Designing a nanobody against a Mammaliicoccus DUF5615 domain-containing protein

The surface covered by this nanobody lay on a DUF5615 domain-containing protein from Mammaliicoccus. It comprised a strand near the end of the target chain, a helix bearing aromatic and aliphatic side chains, and the segments around them.

Target sequence, possibly one domain of the protein: MNKQKVGIDGCNITSEIYVEILQHTSNIDIVACTDESLSKAISMKNKYDIPQVMTRSKMYKDKKIDYIIKL

Starting nanobody: QLQLVESGGGLVQPGGSLRLSCEASGFISDDQTSGWYRQAPGKQRELVAFIFPGGTTLYADSVKGRFTISRDNAKNTVYLQMNSLRPEDTAIYYCATVRMRGRVIDFGEFYWGKGTPVTVSS

The two are predicted to dock like this:
């Protein structure tokens, strides 16, 4: 079964709601997050065990990410 | 201008079923991603179900196994089949869609319908 690889652009209270739902959704892998505030991106990475923080530029260039959720 | 029109809401007994429809009345690309949200009196609007362009669906834990989101792209219509309804499902249900820019789902650019009320009561 194909897993959708998702990047999160925006690490705030609103995006946490969606991250929680996505983590309980089969066929979804959250593979990276990014934020203009590095501390917010690191906080989300650590809270939800996301594999990495990326720069926004790297995330938007990474062809292995199927969808970017911008919040 | 894109407009979303919901229909199918109403009054239903607990354990009953309803099917909501959301028809888009403007131009919409095949890349659109869509969902259903709901808002009960005095509560925040919450996600109910969402469908990605590739067909992957996601559901709030409270509705998993009871609700099914589907899409008919030829009719520009999104459906929410609601089974085994409970009084806690009482809310105004809103259709939402977001215009894709490539593979980016920009939640700041959601279009919203006006809502269709659903009441689950004896």
């Amino acid at each position: 079964m194909n897993k959708q690889k998702v990047g999160i652009d925006g690490c705030n209270i609103t995006s946490e709601i969606y991250v929680e739902i996505l983590q309980h959704t089969s066929n979804i892998d959250i593979v990276a997050c990014t934020d203009e505030s590095l501390s917010k991106a690191i906080s989300m990475k650590n809270k939800y065990d996301i594999p990495q923080v990326m720069t926004r530029s790297k995330m938007y260039k990474d062809k292995k990410i199927d969808y970017i959720i911008k919040l | 201008q894109l407009q979303l029109v919901e229909s199918g809401g109403g009054l239903v007994q607990p354990g009953g079923s309803l099917r909501l429809s959301c028809e888009a009345s403007g131009f919409i690309s095949d890349d659109q991603t869509s969902g259903w949200y709901r808002q009960a009196p005095g509560k925040q609007r919450e996600l109910v179900a969402f469908i990605f362009p590739g067909g992957t669906t996601l559901y709030a834990d409270s509705v998993k196994g009871r609700f099914t989101i589907s899409r008919d792209n030829a009719k520009n219509t999104v459906y929410l089949q609601m089974n085994s309804l409970r009084p806690e499902d009482t809310a105004i249900y809103y259709c939402a869609t977001v215009r894709m820019r490539g593979r980016v789902i920009d939640f700041g650019e959601f279009y919203w319908g006006k809502g269709t009320p659903v009441t689950v009561s004896s």

Residues are numbered sequentially along each chain, not by an antibody scheme. At the start, the binder's CDR3 paired backbone to backbone with target strand residues I68 and K70. CDR2 reached from target Y67 and I28 to helix residues I21 and L22, while the framework met target Y18. All structures and binding changes described here were computed, not measured. Each step was made on, and compared with, the best design so far, called the working design.

1. With G54N, the binder likely ranked alongside the working design. The CDR2 glycine had only grazed target Y67, whereas asparagine lay against that ring, hydrogen-bonded to Y67 through its backbone and also bonded to target Q4. The added contacts brought no clear predicted gain, and the edit was not kept.

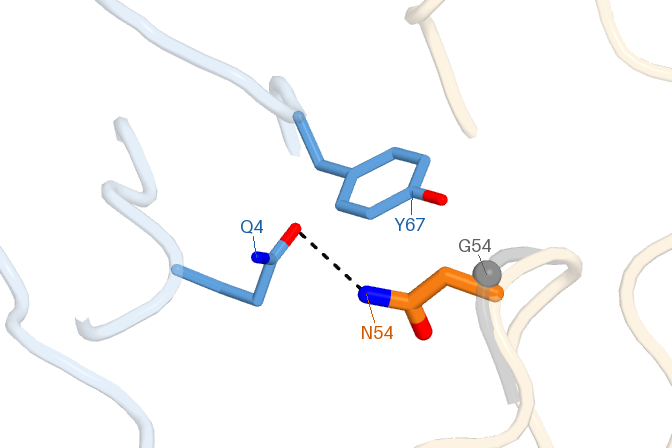
G54N beside target Q4 and Y67, with the old side chain gray, the new one orange and target residues blue. These views use one predicted model apiece and draw its polar contacts as dashes; some don't hold up in repeat predictions, and the text doesn't count them.

2. Applied to the working design, R103E was predicted to disfavor binding strongly. This CDR3 arginine had hydrogen-bonded to the backbone of target Y60, D62 and I65 and rested against D66 and Y67. With glutamate, the binder could not be placed reliably. Glutamate cannot donate hydrogen bonds to backbone carbonyls, and the nearby aspartates probably repelled it.

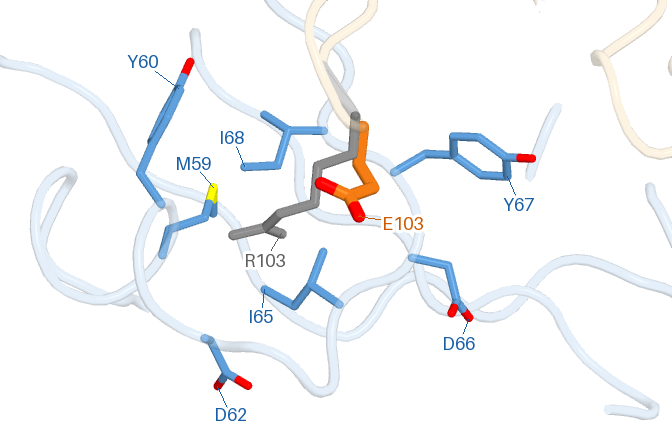
R103E among target residues including Y60, D62, I65 and D66.

3. R103E + D106S may have rendered the binder far less potent at binding than the working design. Besides the arginine, this pair removed the CDR3 salt bridge between binder D106 and target K70, and again no dependable complex emerged. Since R103E alone had a similar effect, the result said little about D106S.

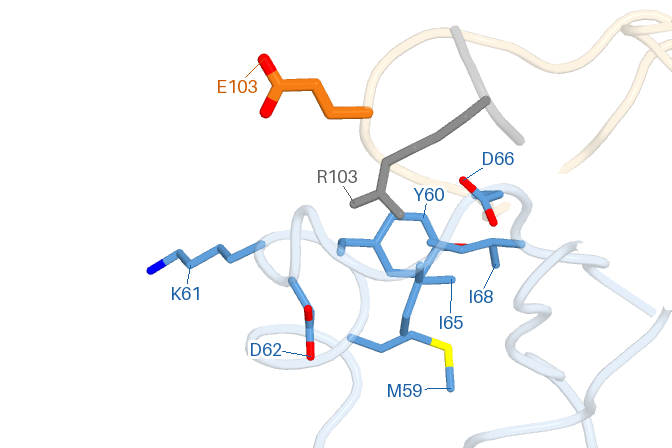
R103E, with the variant laid onto the earlier design's pose, near target Y60, D62, I65 and D66.

4. With L58M + Y59R, the binder likely ranked level with the working design. In CDR2, methionine covered target I21, L22 and T25 as leucine had, a conservative hydrophobic exchange. Binder position 59 only brushed target I21, whether as tyrosine or arginine. Neither edit was kept.

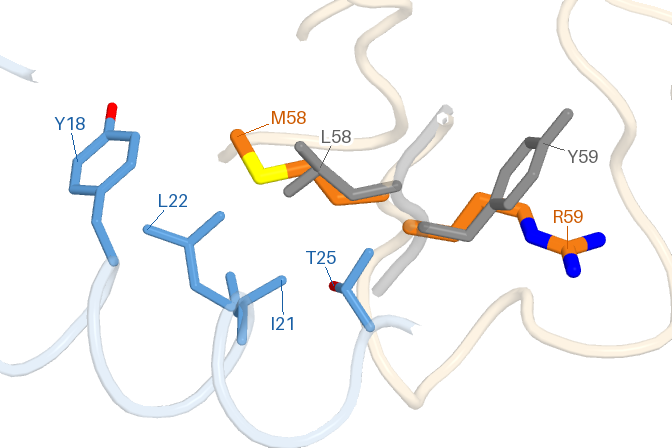
L58M + Y59R beside target Y18, I21, L22 and T25.

5. D106Y was computed to be binding-neutral and was not adopted. Tyrosine gave up the salt bridge to target K70 but still lay against that lysine. Either the charge pair contributed little, as is common at exposed sites, or contact with the ring made up for it.

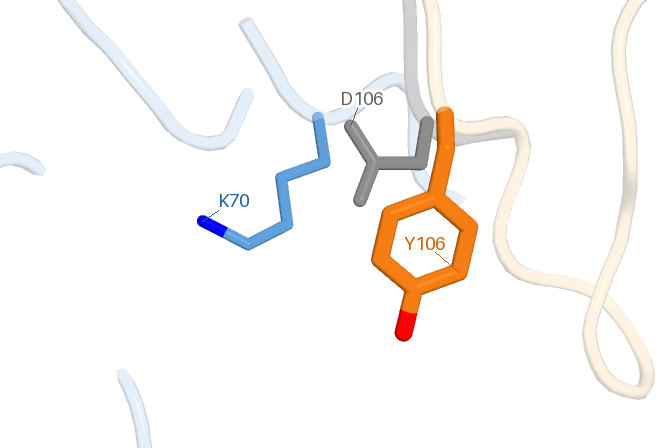
D106Y next to target K70.

6. L58M + I105S may have made the binder less potent at binding. Serine retained the CDR3 backbone bonds to target I68 and K70, but binder M58 did not reach target T25, and binder M100 left target Y67. Because L58M had been tolerated in step 4, suspicion fell on I105S, though it was not tested alone. Beta-branched isoleucine may have supported the paired strand better than serine.

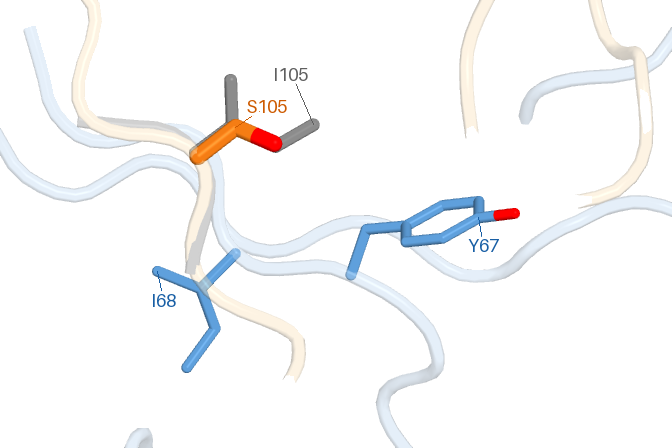
I105S beside target Y67 and I68.

7. With Y59V, predicted binding stood alongside that of the working design, which stayed unchanged. Valine, like tyrosine, made only glancing contact with target I21. Together with step 4, this suggested that the interface asked little of binder position 59.

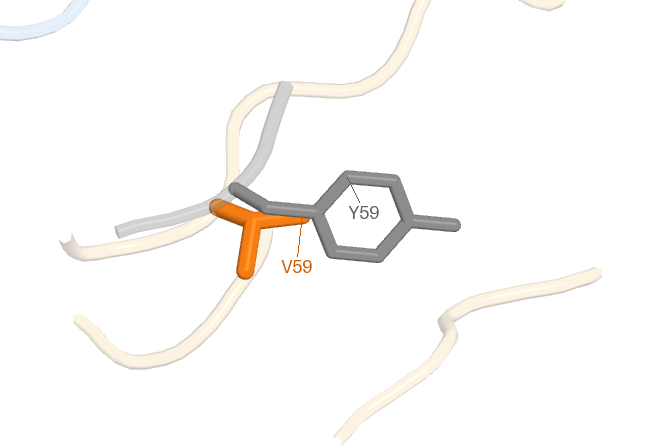
Y59V, with no target residue close enough to be drawn.

8. I105W was predicted to disfavor binding by a wide margin. Tryptophan preserved the backbone pairing and added contact with target Y67 and I69, but the binder shifted. In CDR2, P53, T56 and L58 lost their hold on target Y67, I28 and T25, respectively. The bulky ring seemed to gain its local contacts by displacing the neighboring loop.

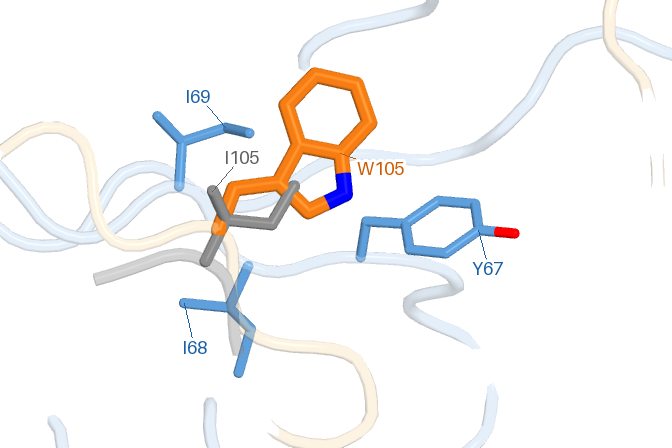
I105W against target Y67, I68 and I69.

9. F52M may have rendered the binder more potent at binding, and this variant became the working design. The CDR2 phenylalanine had pressed against target I28, Y67 and I69. Methionine merely skimmed I69, while the backbone of binder P53 gained a hydrogen bond to target Q4. A flexible side chain perhaps let the loop settle, but the contacts alone did not explain the gain.

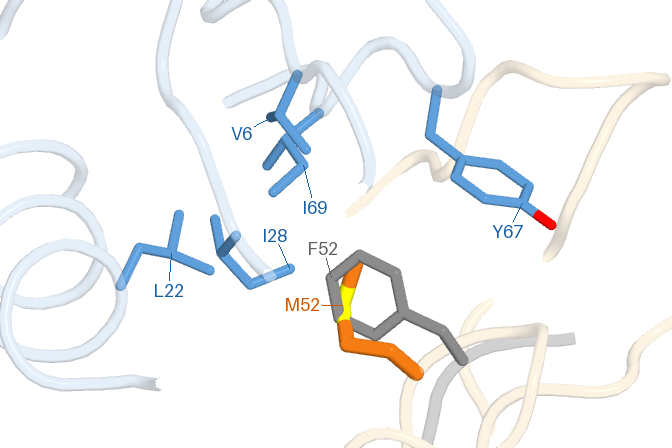
F52M among target V6, L22, I28, Y67 and I69.

10. With G108N, the binder likely ranked about equal to the new working design. The CDR3 glycine had lightly touched target K70, and asparagine was similarly loose against K70 and L71, forming no steady hydrogen bond. The working design did not change.

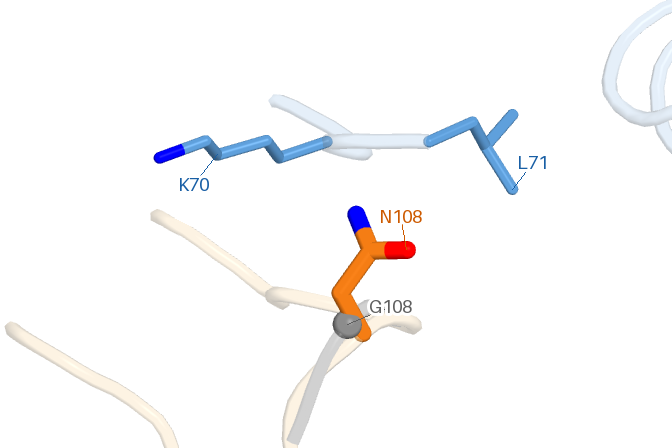
G108N near target K70 and L71.

11. Applied together, S34N + G108N were predicted to favor binding, and both were carried forward. Binder N108 now hydrogen-bonded to the backbone of target L71. Binder F50 and M52 gained contact with target Y18 and Y67, respectively, and binder T56 bonded to target N27. Position 34, in CDR1, had no lasting target contact before or after. Since G108N alone had been neutral, S34N probably helped indirectly, perhaps by positioning the loops.

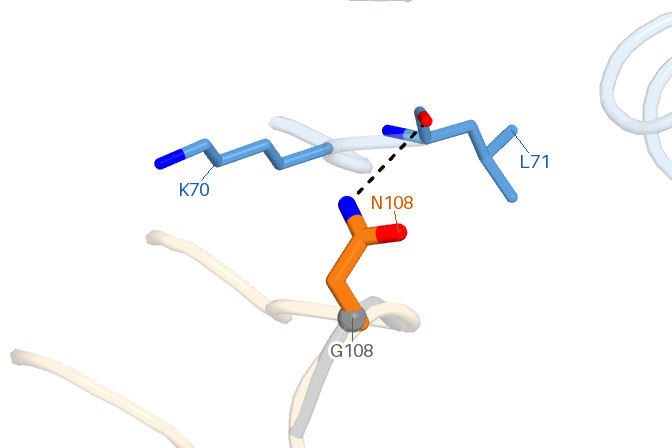
G108N, as part of S34N + G108N, near target K70 and L71.

12. R103Y may have left the binder equally potent at binding, and arginine was retained. Tyrosine lost the hydrogen bond to the backbone of target I65 but kept the one to Y60. It also preserved the strand pairing and lay against target D66, Y67 and I68. A positive charge therefore seemed dispensable, provided the side chain could donate a hydrogen bond and cover this surface.

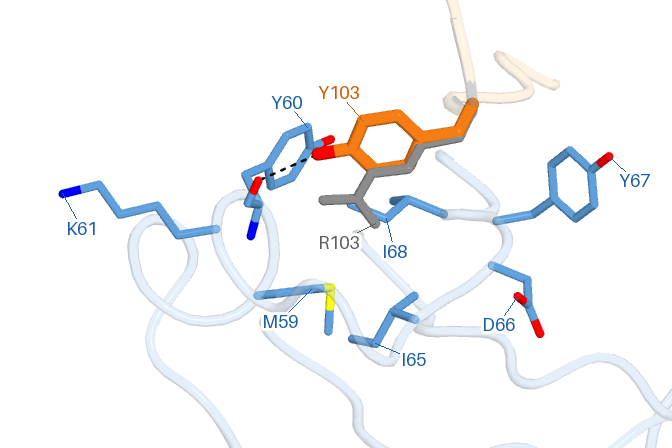
R103Y among target residues including Y60, I65, D66, Y67 and I68.

13. With M52L, the binder likely ranked below the working design. Methionine had by now settled against target I28 and Y67, whereas leucine scarcely reached L22 and I28. Both are hydrophobic, so shape was the probable difference: an unbranched chain may have fitted where branched leucine and rigid phenylalanine sat less easily.

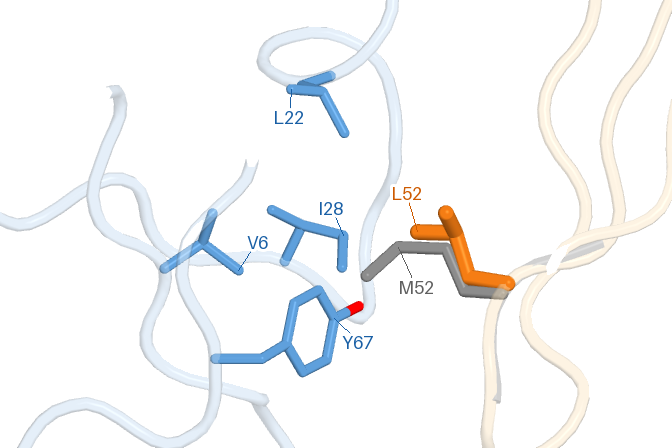
M52L among target V6, L22, I28 and Y67.

14. V104T was modelled as binding-neutral and was set aside. Threonine maintained the contacts of this CDR3 valine with target Y60 and I68 and also met K70. The two residues share a beta-branched shape suited to strands, which may be why the hydroxyl was tolerated.

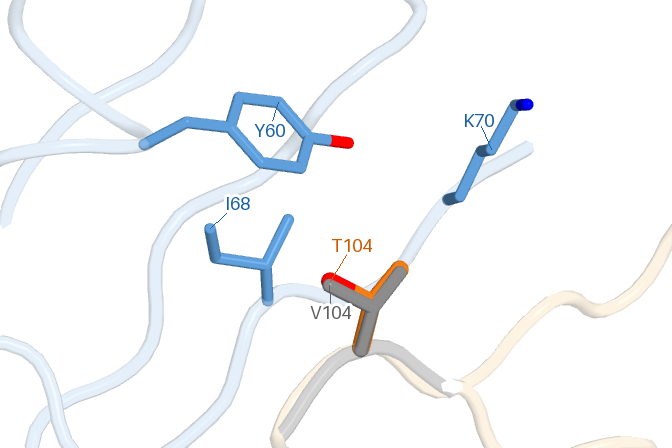
V104T beside target Y60, I68 and K70.

15. T56S + L58Y may have weakened binding relative to the working design. The hydrogen bond from binder position 56 moved from target N27 to the backbone of S26, and binder Y58 touched target H24 in place of L22. Binder T57 gained bonds to target S26, but binder Y37, L47 and F50 all lost contact with target Y18. CDR2 apparently gained the loop at the expense of the helix, though neither edit was isolated.

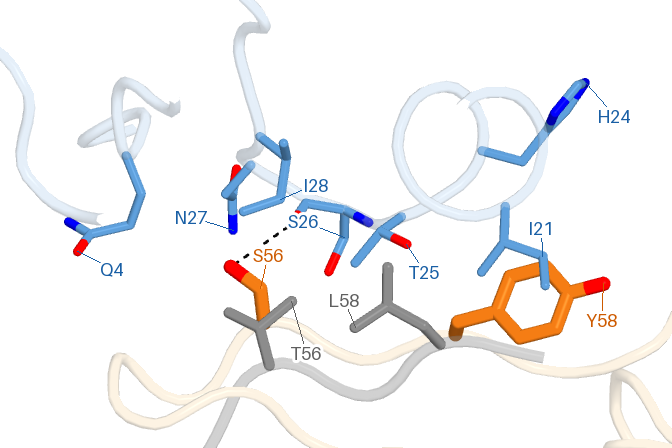
T56S + L58Y near target I21, H24, T25, S26, N27 and I28.

16. With F107Y, the binder likely ranked far below the working design. This CDR3 phenylalanine had nestled among target Y18, I69 and L71. Tyrosine kept the backbone bond to target K70 but lost I69, and binder F50, V104 and I105 also lost contacts. The added hydroxyl probably found neither room nor a partner in this hydrophobic site.

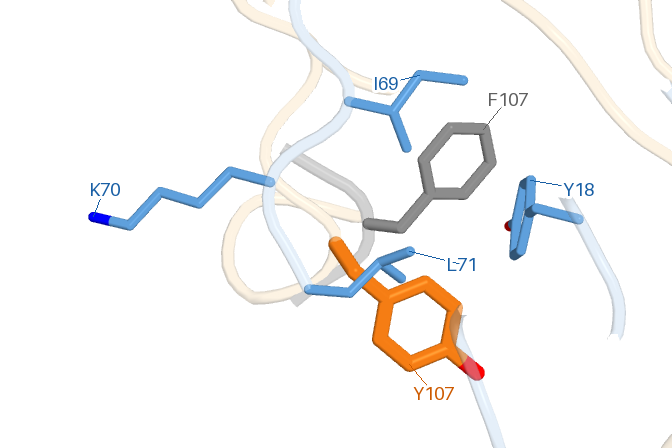
F107Y among target Y18, I69, K70 and L71.

17. Applied to the working design, N108S was expected to disfavor binding. Serine lost the hydrogen bond to the backbone of target L71 and only grazed K70. Binder F50, M52 and L58 also parted from target Y18, Y67 and I21, respectively. Serine was probably too short for a bond that, with binder N34 present, helped steady the interface.

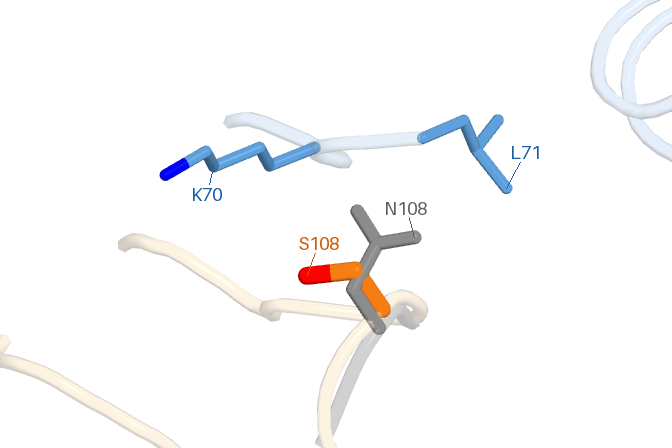
N108S near target K70 and L71.

18. F107D may have rendered the binder much less potent at binding. Aspartate held the backbone bond to target K70 and still touched L71, but it lost Y18 and I69, and CDR2 contacts loosened as well. Placing a charge in a nonpolar site is costly. As in step 16, backbone pairing seemed unable to compensate for an unsuitable side chain.

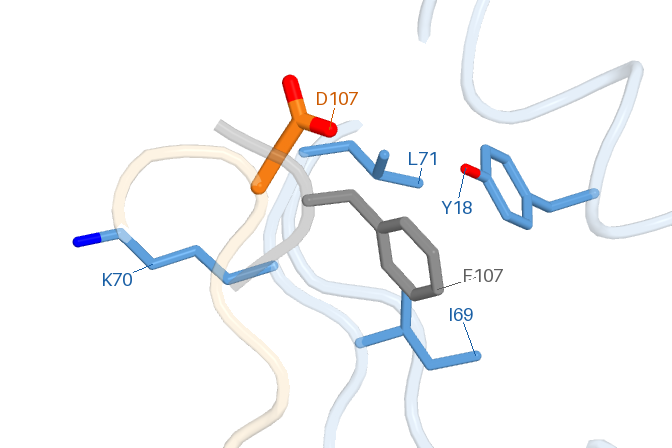
F107D among target Y18, I69, K70 and L71.

19. With L58V, the binder likely ranked above the working design, and the edit was kept. Leucine had spanned target I21, L22 and T25, while valine rested on L22 alone. Binder R101 also came close to target K70, a pairing of like charges. Neither change explained the gain, although a compact side chain may have seated more easily against the helix.

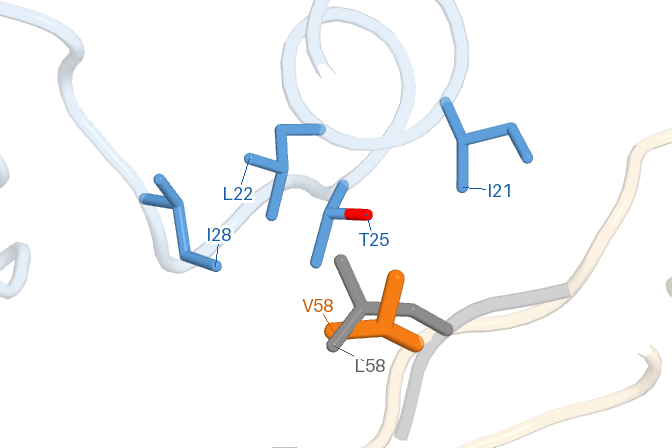
L58V beside target I21, L22, T25 and I28.

The best design overall carried S34N + F52M + L58V + G108N. Its interface was modelled with confidence, and it was predicted to bind far better than the starting nanobody.

Final sequence: QLQLVESGGGLVQPGGSLRLSCEASGFISDDQTNGWYRQAPGKQRELVAFIMPGGTTVYADSVKGRFTISRDNAKNTVYLQMNSLRPEDTAIYYCATVRMRGRVIDFNEFYWGKGTPVTVSS

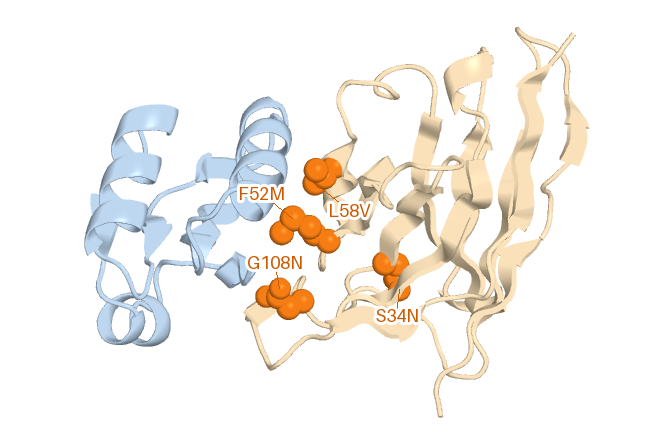
The whole final complex, with the target pale blue, the binder pale orange and side chains that differ from the start as orange spheres.

Taken together, the predictions favored a binder whose CDR3 paired with the target strand at I68 and K70 while its framework and CDR2 held target Y18. Binder position 107 called for phenylalanine against target Y18, I69 and L71, and position 103 for a large hydrogen-bond donor, either arginine or tyrosine. Isoleucine was preferred at binder position 105, and asparagine at 108 when accompanied by N34. In CDR2, flexible methionine at 52 and compact valine at 58 fared best, while binder positions 54, 59, 104 and 106 tolerated change.

The predictions argued against an acid at binder position 103, a hydroxyl or an acid at 107, a bulky ring at 105, leucine at 52 and serine at 108, as well as CDR2 changes that gave up target Y18. They favored side chains that suited the fit of the whole interface over those that simply added local contacts.